Minibinder mutations against the phosphocarrier protein HPr

The target is the phosphocarrier protein HPr from Burkholderiaceae.

Target sequence: MVEASIQINGRWGLNGHESARLAVSAARFASDIVCMANGRSVNGKDVMSVMSLRVRRGTLVRILITGPDEIAALEALSAVLHAQVSS

Starting binder sequence: MSEVEKRLEELRERIEKAIGKDPKEVKKIMKEYKELLKNNFEAAVEVPEEVLEEDIELLAMASNEMEDAEAFEEVAEAFLEVFDKKEERLAKLS

Predicted starting complex, target first:
Amino acid sequence: MVEASIQINGRWGLNGHESARLAVSAARFASDIVCMANGRSVNGKDVMSVMSLRVRRGTLVRILITGPDEIAALEALSAVLHAQVSS
Amino acid sequence: MSEVEKRLEELRERIEKAIGKDPKEVKKIMKEYKELLKNNFEAAVEVPEEVLEEDIELLAMASNEMEDAEAFEEVAEAFLEVFDKKEERLAKLS
Repeated sequence: MVEASIQINGRWGLNGHESARLAVSAARFASDIVCMANGRSVNGKDVMSVMSLRVRRGTLVRILITGPDEIAALEALSAVLHAQVSS
Repeated sequence: MSEVEKRLEELRERIEKAIGKDPKEVKKIMKEYKELLKNNFEAAVEVPEEVLEEDIELLAMASNEMEDAEAFEEVAEAFLEVFDKKEERLAKLS
């Protein structure tokens, strides 16, 4: 299991297209991916669940990854989320 | 308002009426969204970000209501390509 805390800096947080970007990227990996914020845990491969977290711009989301490709998944998700440009 | 933006507005009106009532129409509209963005990519990149964000949220809600995440993933990828291009253009300006 690997874990990261990532600050969401996109204008829409995880309520807009960034939630789709996270979920679509996560779906490519065999590992289980859990997103945790605001006292909730959701399947990071499910776009509506990720949106339901209501992660706002400038807050942290914890991502827990467990599986055979967990390191590659963490690197990929970190790269996708760090590519966000604050506006 | 661009021709693409007008067509997006028409698709939004149709899907709002179909959600919860006609899942075949919802899937048809999702395909039309995807094709519109792919066939008019350069014009789609010029559509205001706010319009595209509202559409992607509505499509996610529609897919959740009919429990078909695969349909959403295909149309979401088309939207994400537009957002990627917008971000690429902004990076070239810096």

All structures and outcomes here are computed predictions, and no binding has been measured.

1. A60F with N64Y probably leaves the binder holding the target less tightly than the parent, the best design so far, is predicted to. Both mutations put aromatic rings on binder helix 4. Neither version has a reliable placement on the target, so contacts cannot explain the difference. The starting design remains the parent.

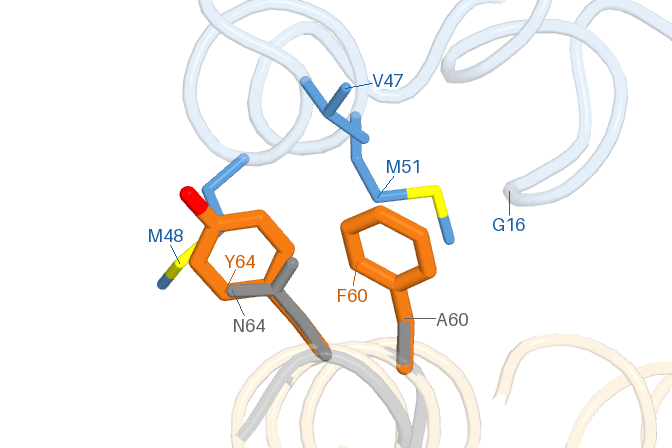
A60F and N64Y near target Val47, Met48 and Met51, with the old binder overlaid on the new pose, old side chains gray, new ones orange and target residues blue. Only one of the repeated predictions is pictured each time, with dashes for its possible hydrogen bonds; the description keeps to bonds found in a majority of the models.

2. It seems from the prediction that the A60W, E87Q candidate binds less strongly than the parent. It adds a large ring to helix 4 and removes a charge from helix 5. The binding geometry is again uncertain, and both mutations are dropped.

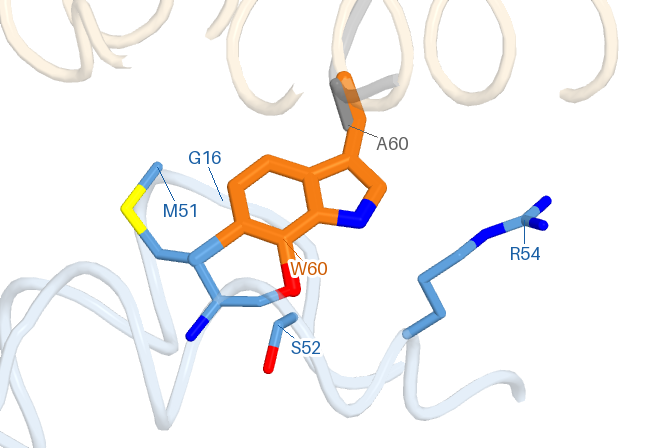
A60W near target Gly16, Met51, Ser52 and Arg54, with the old binder overlaid on the new pose.

3. Against the target, I56V, A60Q and M61L make for a worse predicted binder. On helix 4, they shorten one hydrophobic side chain, add a polar amide and replace a flexible methionine with a branched leucine. No dependable interface emerges, and the parent stays.

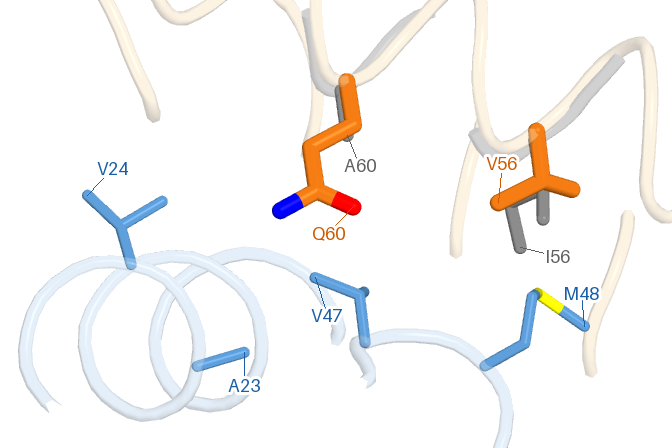
A60Q and I56V near target Ala23, Val24, Val47 and Met48, with the old binder overlaid on the new pose.

4. Introduced into the parent, E50L and E77D produce a loss in predicted binding. The first removes an acid from helix 4, and the second shortens one on helix 5. With the placement still unresolved, the cause is unclear. Neither is kept.

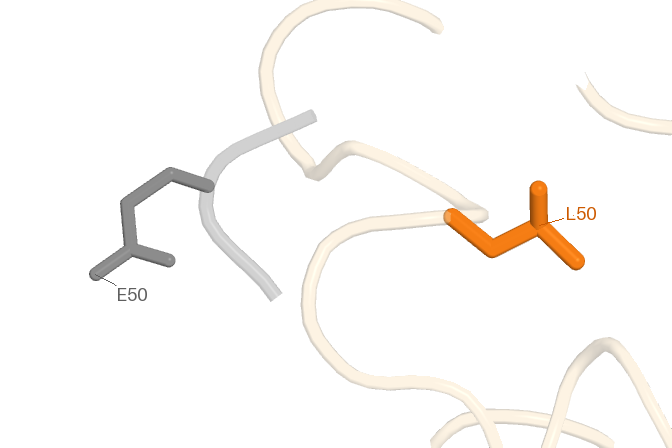
E50L, with the old binder overlaid on the new pose and no target residue near enough to draw.

5. With A69Q and E73I, the binder's modelled association with the target improves greatly. Both lie on helix 5, and the binder now settles into a defined position. Ile73 rests against target Ala23, Val24 and Ala27, while Gln69 grazes target Lys45, Asp46 and Val47. That nonpolar patch plausibly suits isoleucine better than a charged glutamate, though the mutations are not tested separately. This candidate becomes the parent.

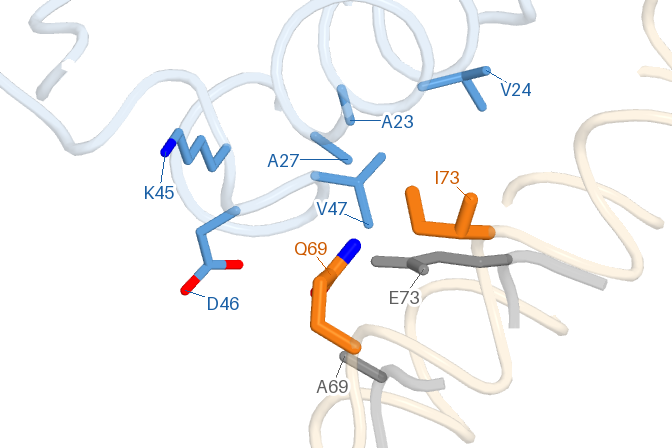
E73I and A69Q with target Ala23, Val24, Ala27, Lys45, Asp46 and Val47.

6. For the I56F, S63H, A76I candidate, the interface is predicted to bind far worse. In the parent, Ile56 on helix 4 lies against target His17, its helix neighbour Ser63 skims target Val47, and Ala76 on helix 5 skims target Ala20 and Val24. All three replacements are larger, so crowding may be why the defined pose disappears. The parent stays.

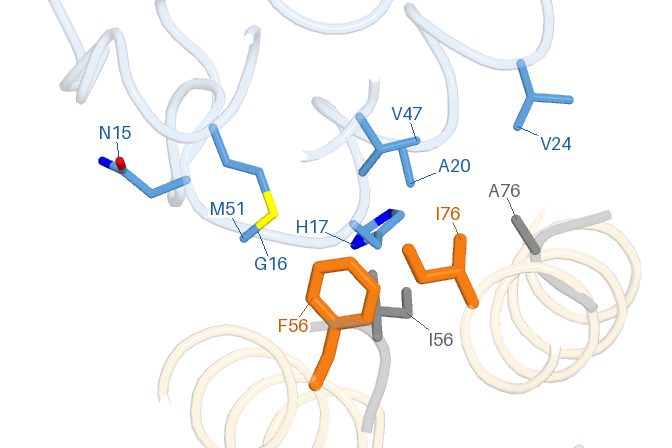
I56F and A76I with target Gly16, His17, Ala20, Val24 and Val47.

7. M61N, L80Q and E87Q probably leave the binder attached far less tightly, as modelled, and without a settled position. The parent's Leu80 covers target His17, Ala20, Arg21 and Val24, and its Met61 just reaches target Met48. Polar amides would likely serve poorly at such hydrophobic contacts. Binder Glu87 also gives up a salt bridge to target Arg21, although its charge had sat unfavourably near target Glu18. None is kept.

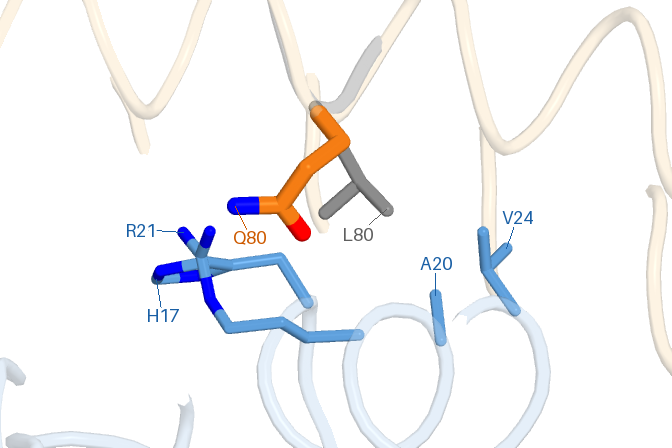
L80Q with target His17, Ala20, Arg21 and Val24, the candidate overlaid on the earlier pose.

8. It seems that the A60S, F83Q candidate binds far less strongly than the parent in the prediction. Binder Ala60 had nestled among target Val47, Met48 and Met51, and binder Phe83 had leaned on target His17. Both become polar, plausibly weakening these contacts, and the placement turns uncertain. The candidate is discarded.

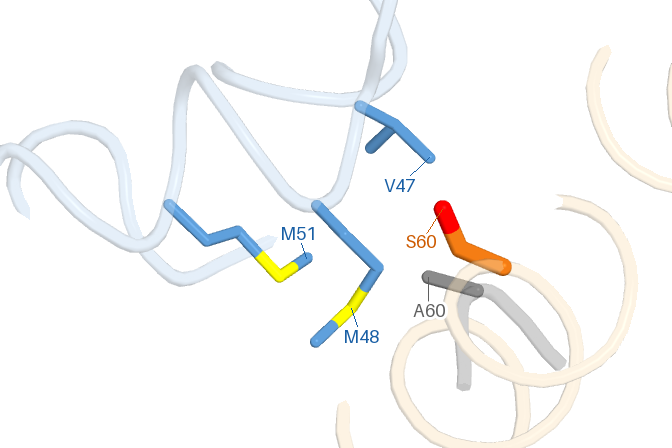
A60S with target Val47, Met48 and Met51, the candidate overlaid on the earlier pose.

9. Against the target, E57T, N64H and F72M make for a better predicted binder. On helix 4, Thr57 sits against target Met51, which the glutamate only brushed. His64 keeps the asparagine's contact with target Met48 and adds contact and a hydrogen bond with target Asp46. On helix 5, Met72 retains target Val47 but loses Ala20. Binder Gln69 also closes on Asp46, while binder Glu53 leaves target Gly16. A closer fit around Asp46 and Met51 may explain the gain, and all three mutations enter the parent.

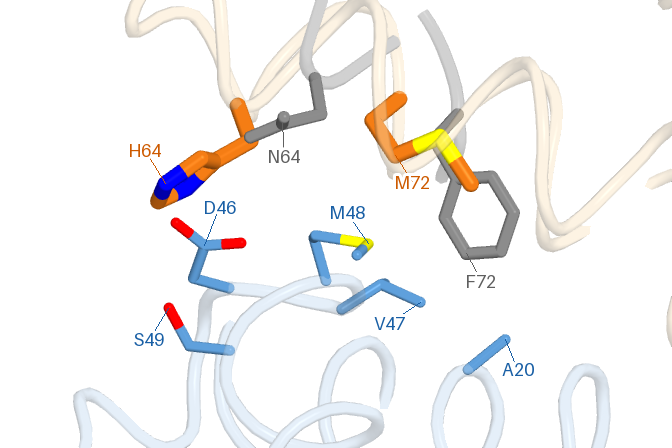
N64H and F72M with target Ala20, Asp46, Val47 and Met48.

10. Introduced into the parent, E53K and I73S produce a large loss in computed binding. Glu53 on helix 4 had hydrogen-bonded to both the backbone and side chain of target His17, and lysine's side chain cannot accept such bonds. Ser73 offers little of the nonpolar surface that isoleucine presented to target Val24 and Ala27. Either change could explain why no reliable pose remains. Both are dropped.

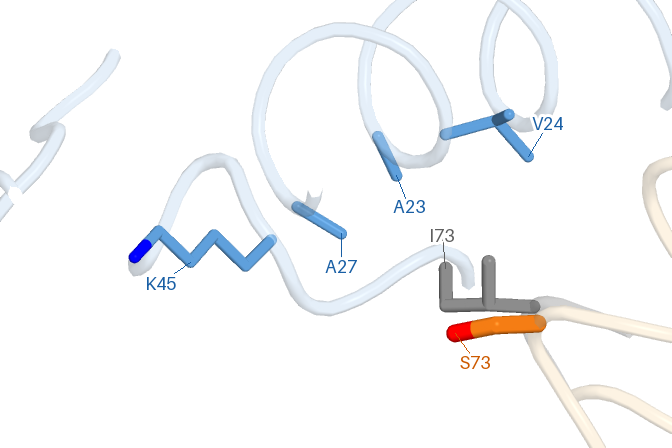
I73S with target Ala23, Val24, Ala27 and Lys45, the candidate overlaid on the earlier pose.

11. With M72F and I73M, the predicted association deteriorates sharply. Phe72 reaches target Ala20 and Val24 as well as Val47, and Met73 keeps Val24 but trades target Ala27 for Arg28. Elsewhere, the binder gains contacts with target Trp12 and Gly16, but its Ala60, Gln69 and Glu77 lose contact with target Met51, Asp46 and Val24, respectively. Phe72 was tolerated in candidate 5, so the longer Met73, or the combination, may shift the fit. The parent stays.

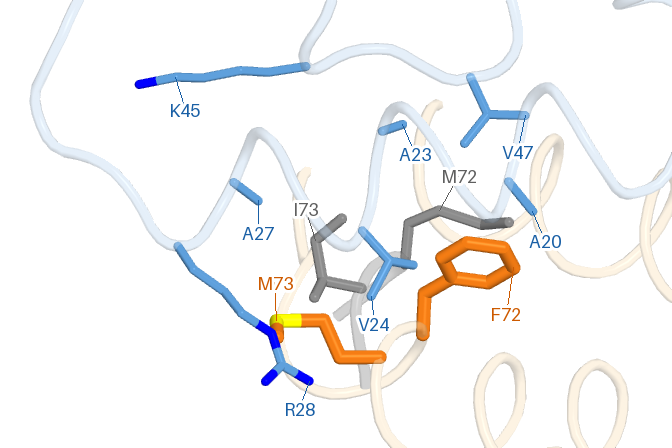
I73M and M72F with target Ala20, Val24, Ala27, Arg28 and Val47.

12. For the L80S, D84W candidate, the modelled interface binds far worse and loses its defined geometry. On helix 5, Leu80 had covered target His17, Arg21 and Val24, and Asp84 had formed a salt bridge with Arg21. Serine is probably too small and polar to replace the leucine, and tryptophan cannot supply the charge. Neither is kept.

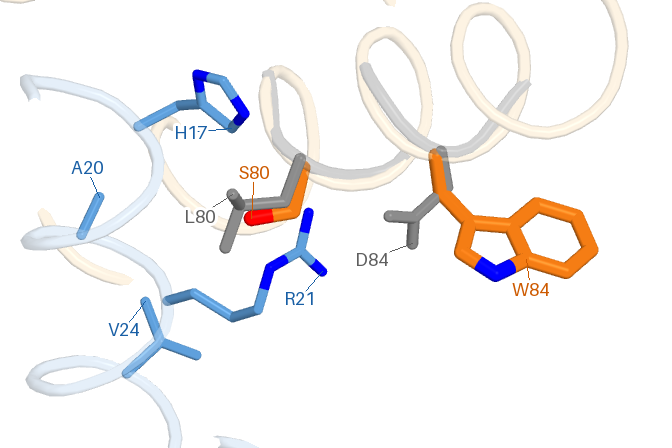
L80S and D84W with target His17, Ala20, Arg21 and Val24, the candidate overlaid on the earlier pose.

13. E49A with E53Q probably leaves the binder holding the target more tightly, according to the prediction. On helix 4, Gln53 preserves the hydrogen bonding to target His17 and adds contacts with target Trp12 and Gly16, so this site appears not to need a charge. Ala49 grazes Trp12, where the glutamate had grazed His17. Binder Glu50 now meets Trp12, and binder Gln69 hydrogen-bonds to the backbone of target Val47. These gains seem to outweigh the contacts lost between binder Met72 and Val47, and between binder Ile73 and Leu80 and target Val24. This candidate becomes the parent.

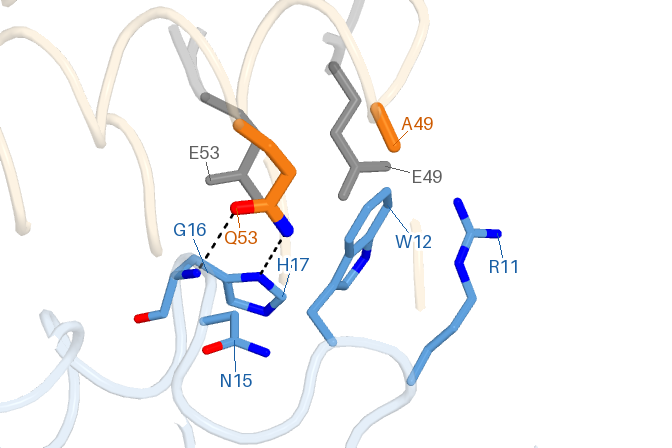
E53Q and E49A with target Arg11, Trp12, Gly16 and His17.

14. It seems that the E50N, F83L candidate binds far less strongly than the parent, as computed. Binder Glu50 had paired with target Arg11 and rested on Trp12, and the shorter, neutral asparagine cannot form that salt bridge. Binder Leu83 is hydrophobic but lacks the ring that lay against target His17. The pose becomes unreliable, and both mutations are dropped.

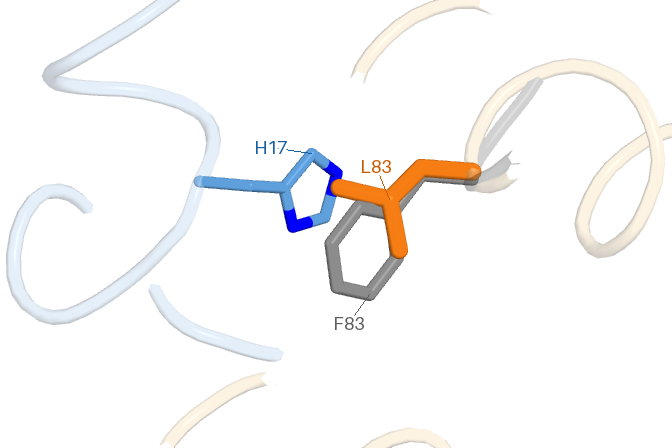
F83L with target His17, the candidate overlaid on the earlier pose.

15. Against the target, M61K, E67G and E77K make for a worse predicted binder. Binder Lys61 only skims target Met48, where methionine made firm contact. Binder Lys77 still meets target Val24 but forfeits the salt bridge to target Arg28, a likely cost. Binder position 67 lies in a loop and makes no lasting contact either way. Binder Met72 and Ile73 regain some nonpolar contacts, while binder Glu50 leaves target Trp12. The parent stays.

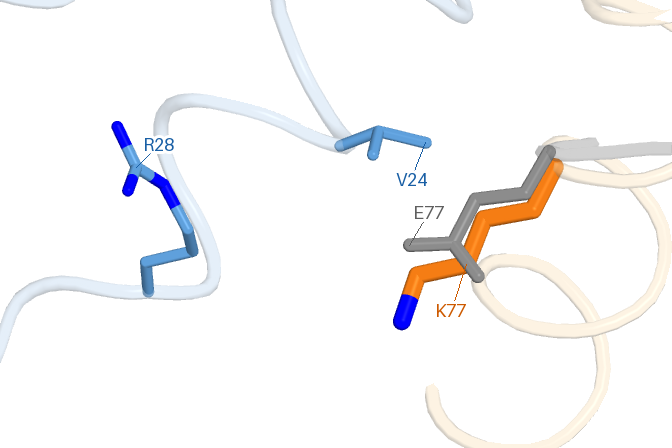
E77K with target Val24 and Arg28.

16. Introduced into the parent, T57V and Q69K produce a large loss in predicted binding. Binder Val57 meets target Met51 more loosely than threonine did. Binder Lys69 makes no lasting contact, even with the acidic target Asp46, and the hydrogen bond to the backbone of target Val47 is gone. Binder Ile56 shifts from target His17 to Gly16 and Val47, and binder Ala60 leaves Met51, suggesting that helix 4 is seated differently. Neither mutation is kept.

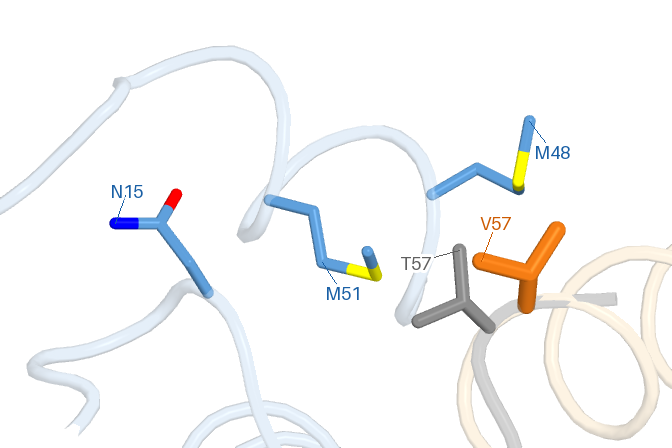
T57V with target Asn15, Met48 and Met51.

17. With I15L and M61K, the modelled association deteriorates greatly, leaving no dependable pose. Binder Lys61 again puts a charge where methionine lay against target Met48, but candidate 15 kept its pose with that mutation. Binder Ile15, on helix 1, has no lasting target contact, so any effect there is presumably indirect. The contacts do not explain the size of the loss, and the parent stays.

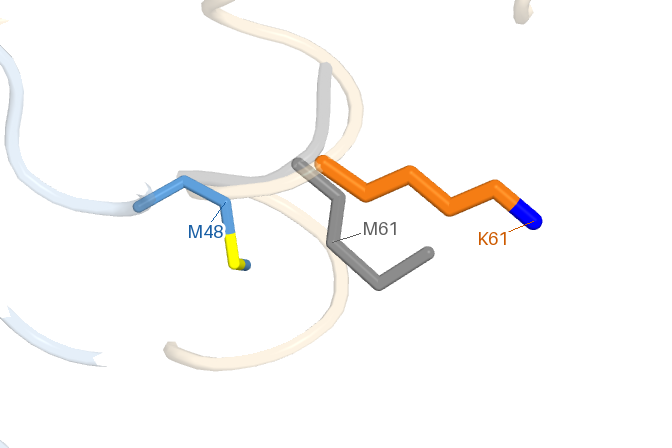
M61K with target Met48, the candidate overlaid on the earlier pose.

The best design is candidate 13, carrying E49A, E53Q, E57T, N64H, A69Q, F72M and E73I. It has a confidently modelled interface and is predicted to bind far better than the start.

Final binder sequence: MSEVEKRLEELRERIEKAIGKDPKEVKKIMKEYKELLKNNFEAAVEVPAEVLQEDITLLAMASHEMEDQEAMIEVAEAFLEVFDKKEERLAKLS

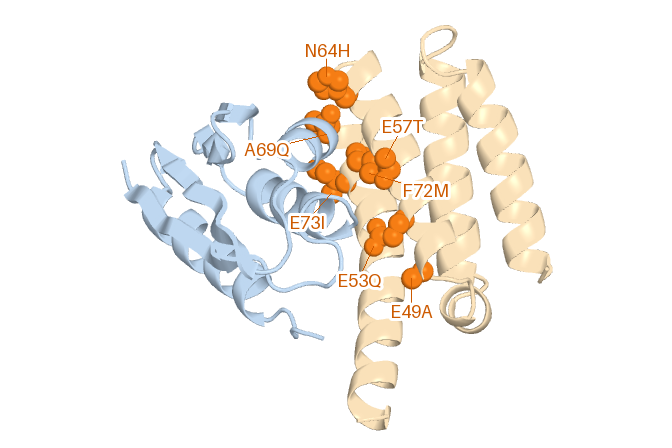
The final complex, with the target pale blue, the binder pale orange and side chains that differ from the start as orange spheres.

The predictions favor an interface carried by binder helices 4 and 5, although every candidate combines mutations, so individual preferences are inferred. Target Val47, Met48 and Met51 suit a small, nonpolar Ala60 flanked by Thr57 and Met61, and the patch around target Ala27 suits a branched, hydrophobic Ile73. Target His17 is enclosed by hydrophobic Ile56, Leu80 and Phe83, with hydrogen bonds from Gln53 and Glu87. His64 and Gln69 provide hydrogen bonding to target Asp46 and the Val47 backbone. Acidic Glu50, Asp84 and Glu77 pair with target Arg11, Arg21 and Arg28, respectively.

The predictions disfavor removing those acids, making the hydrophobic contacts polar, enlarging binder positions 56, 63 and 76 together, and placing lysine at binder positions 53, 61, 69 or 77.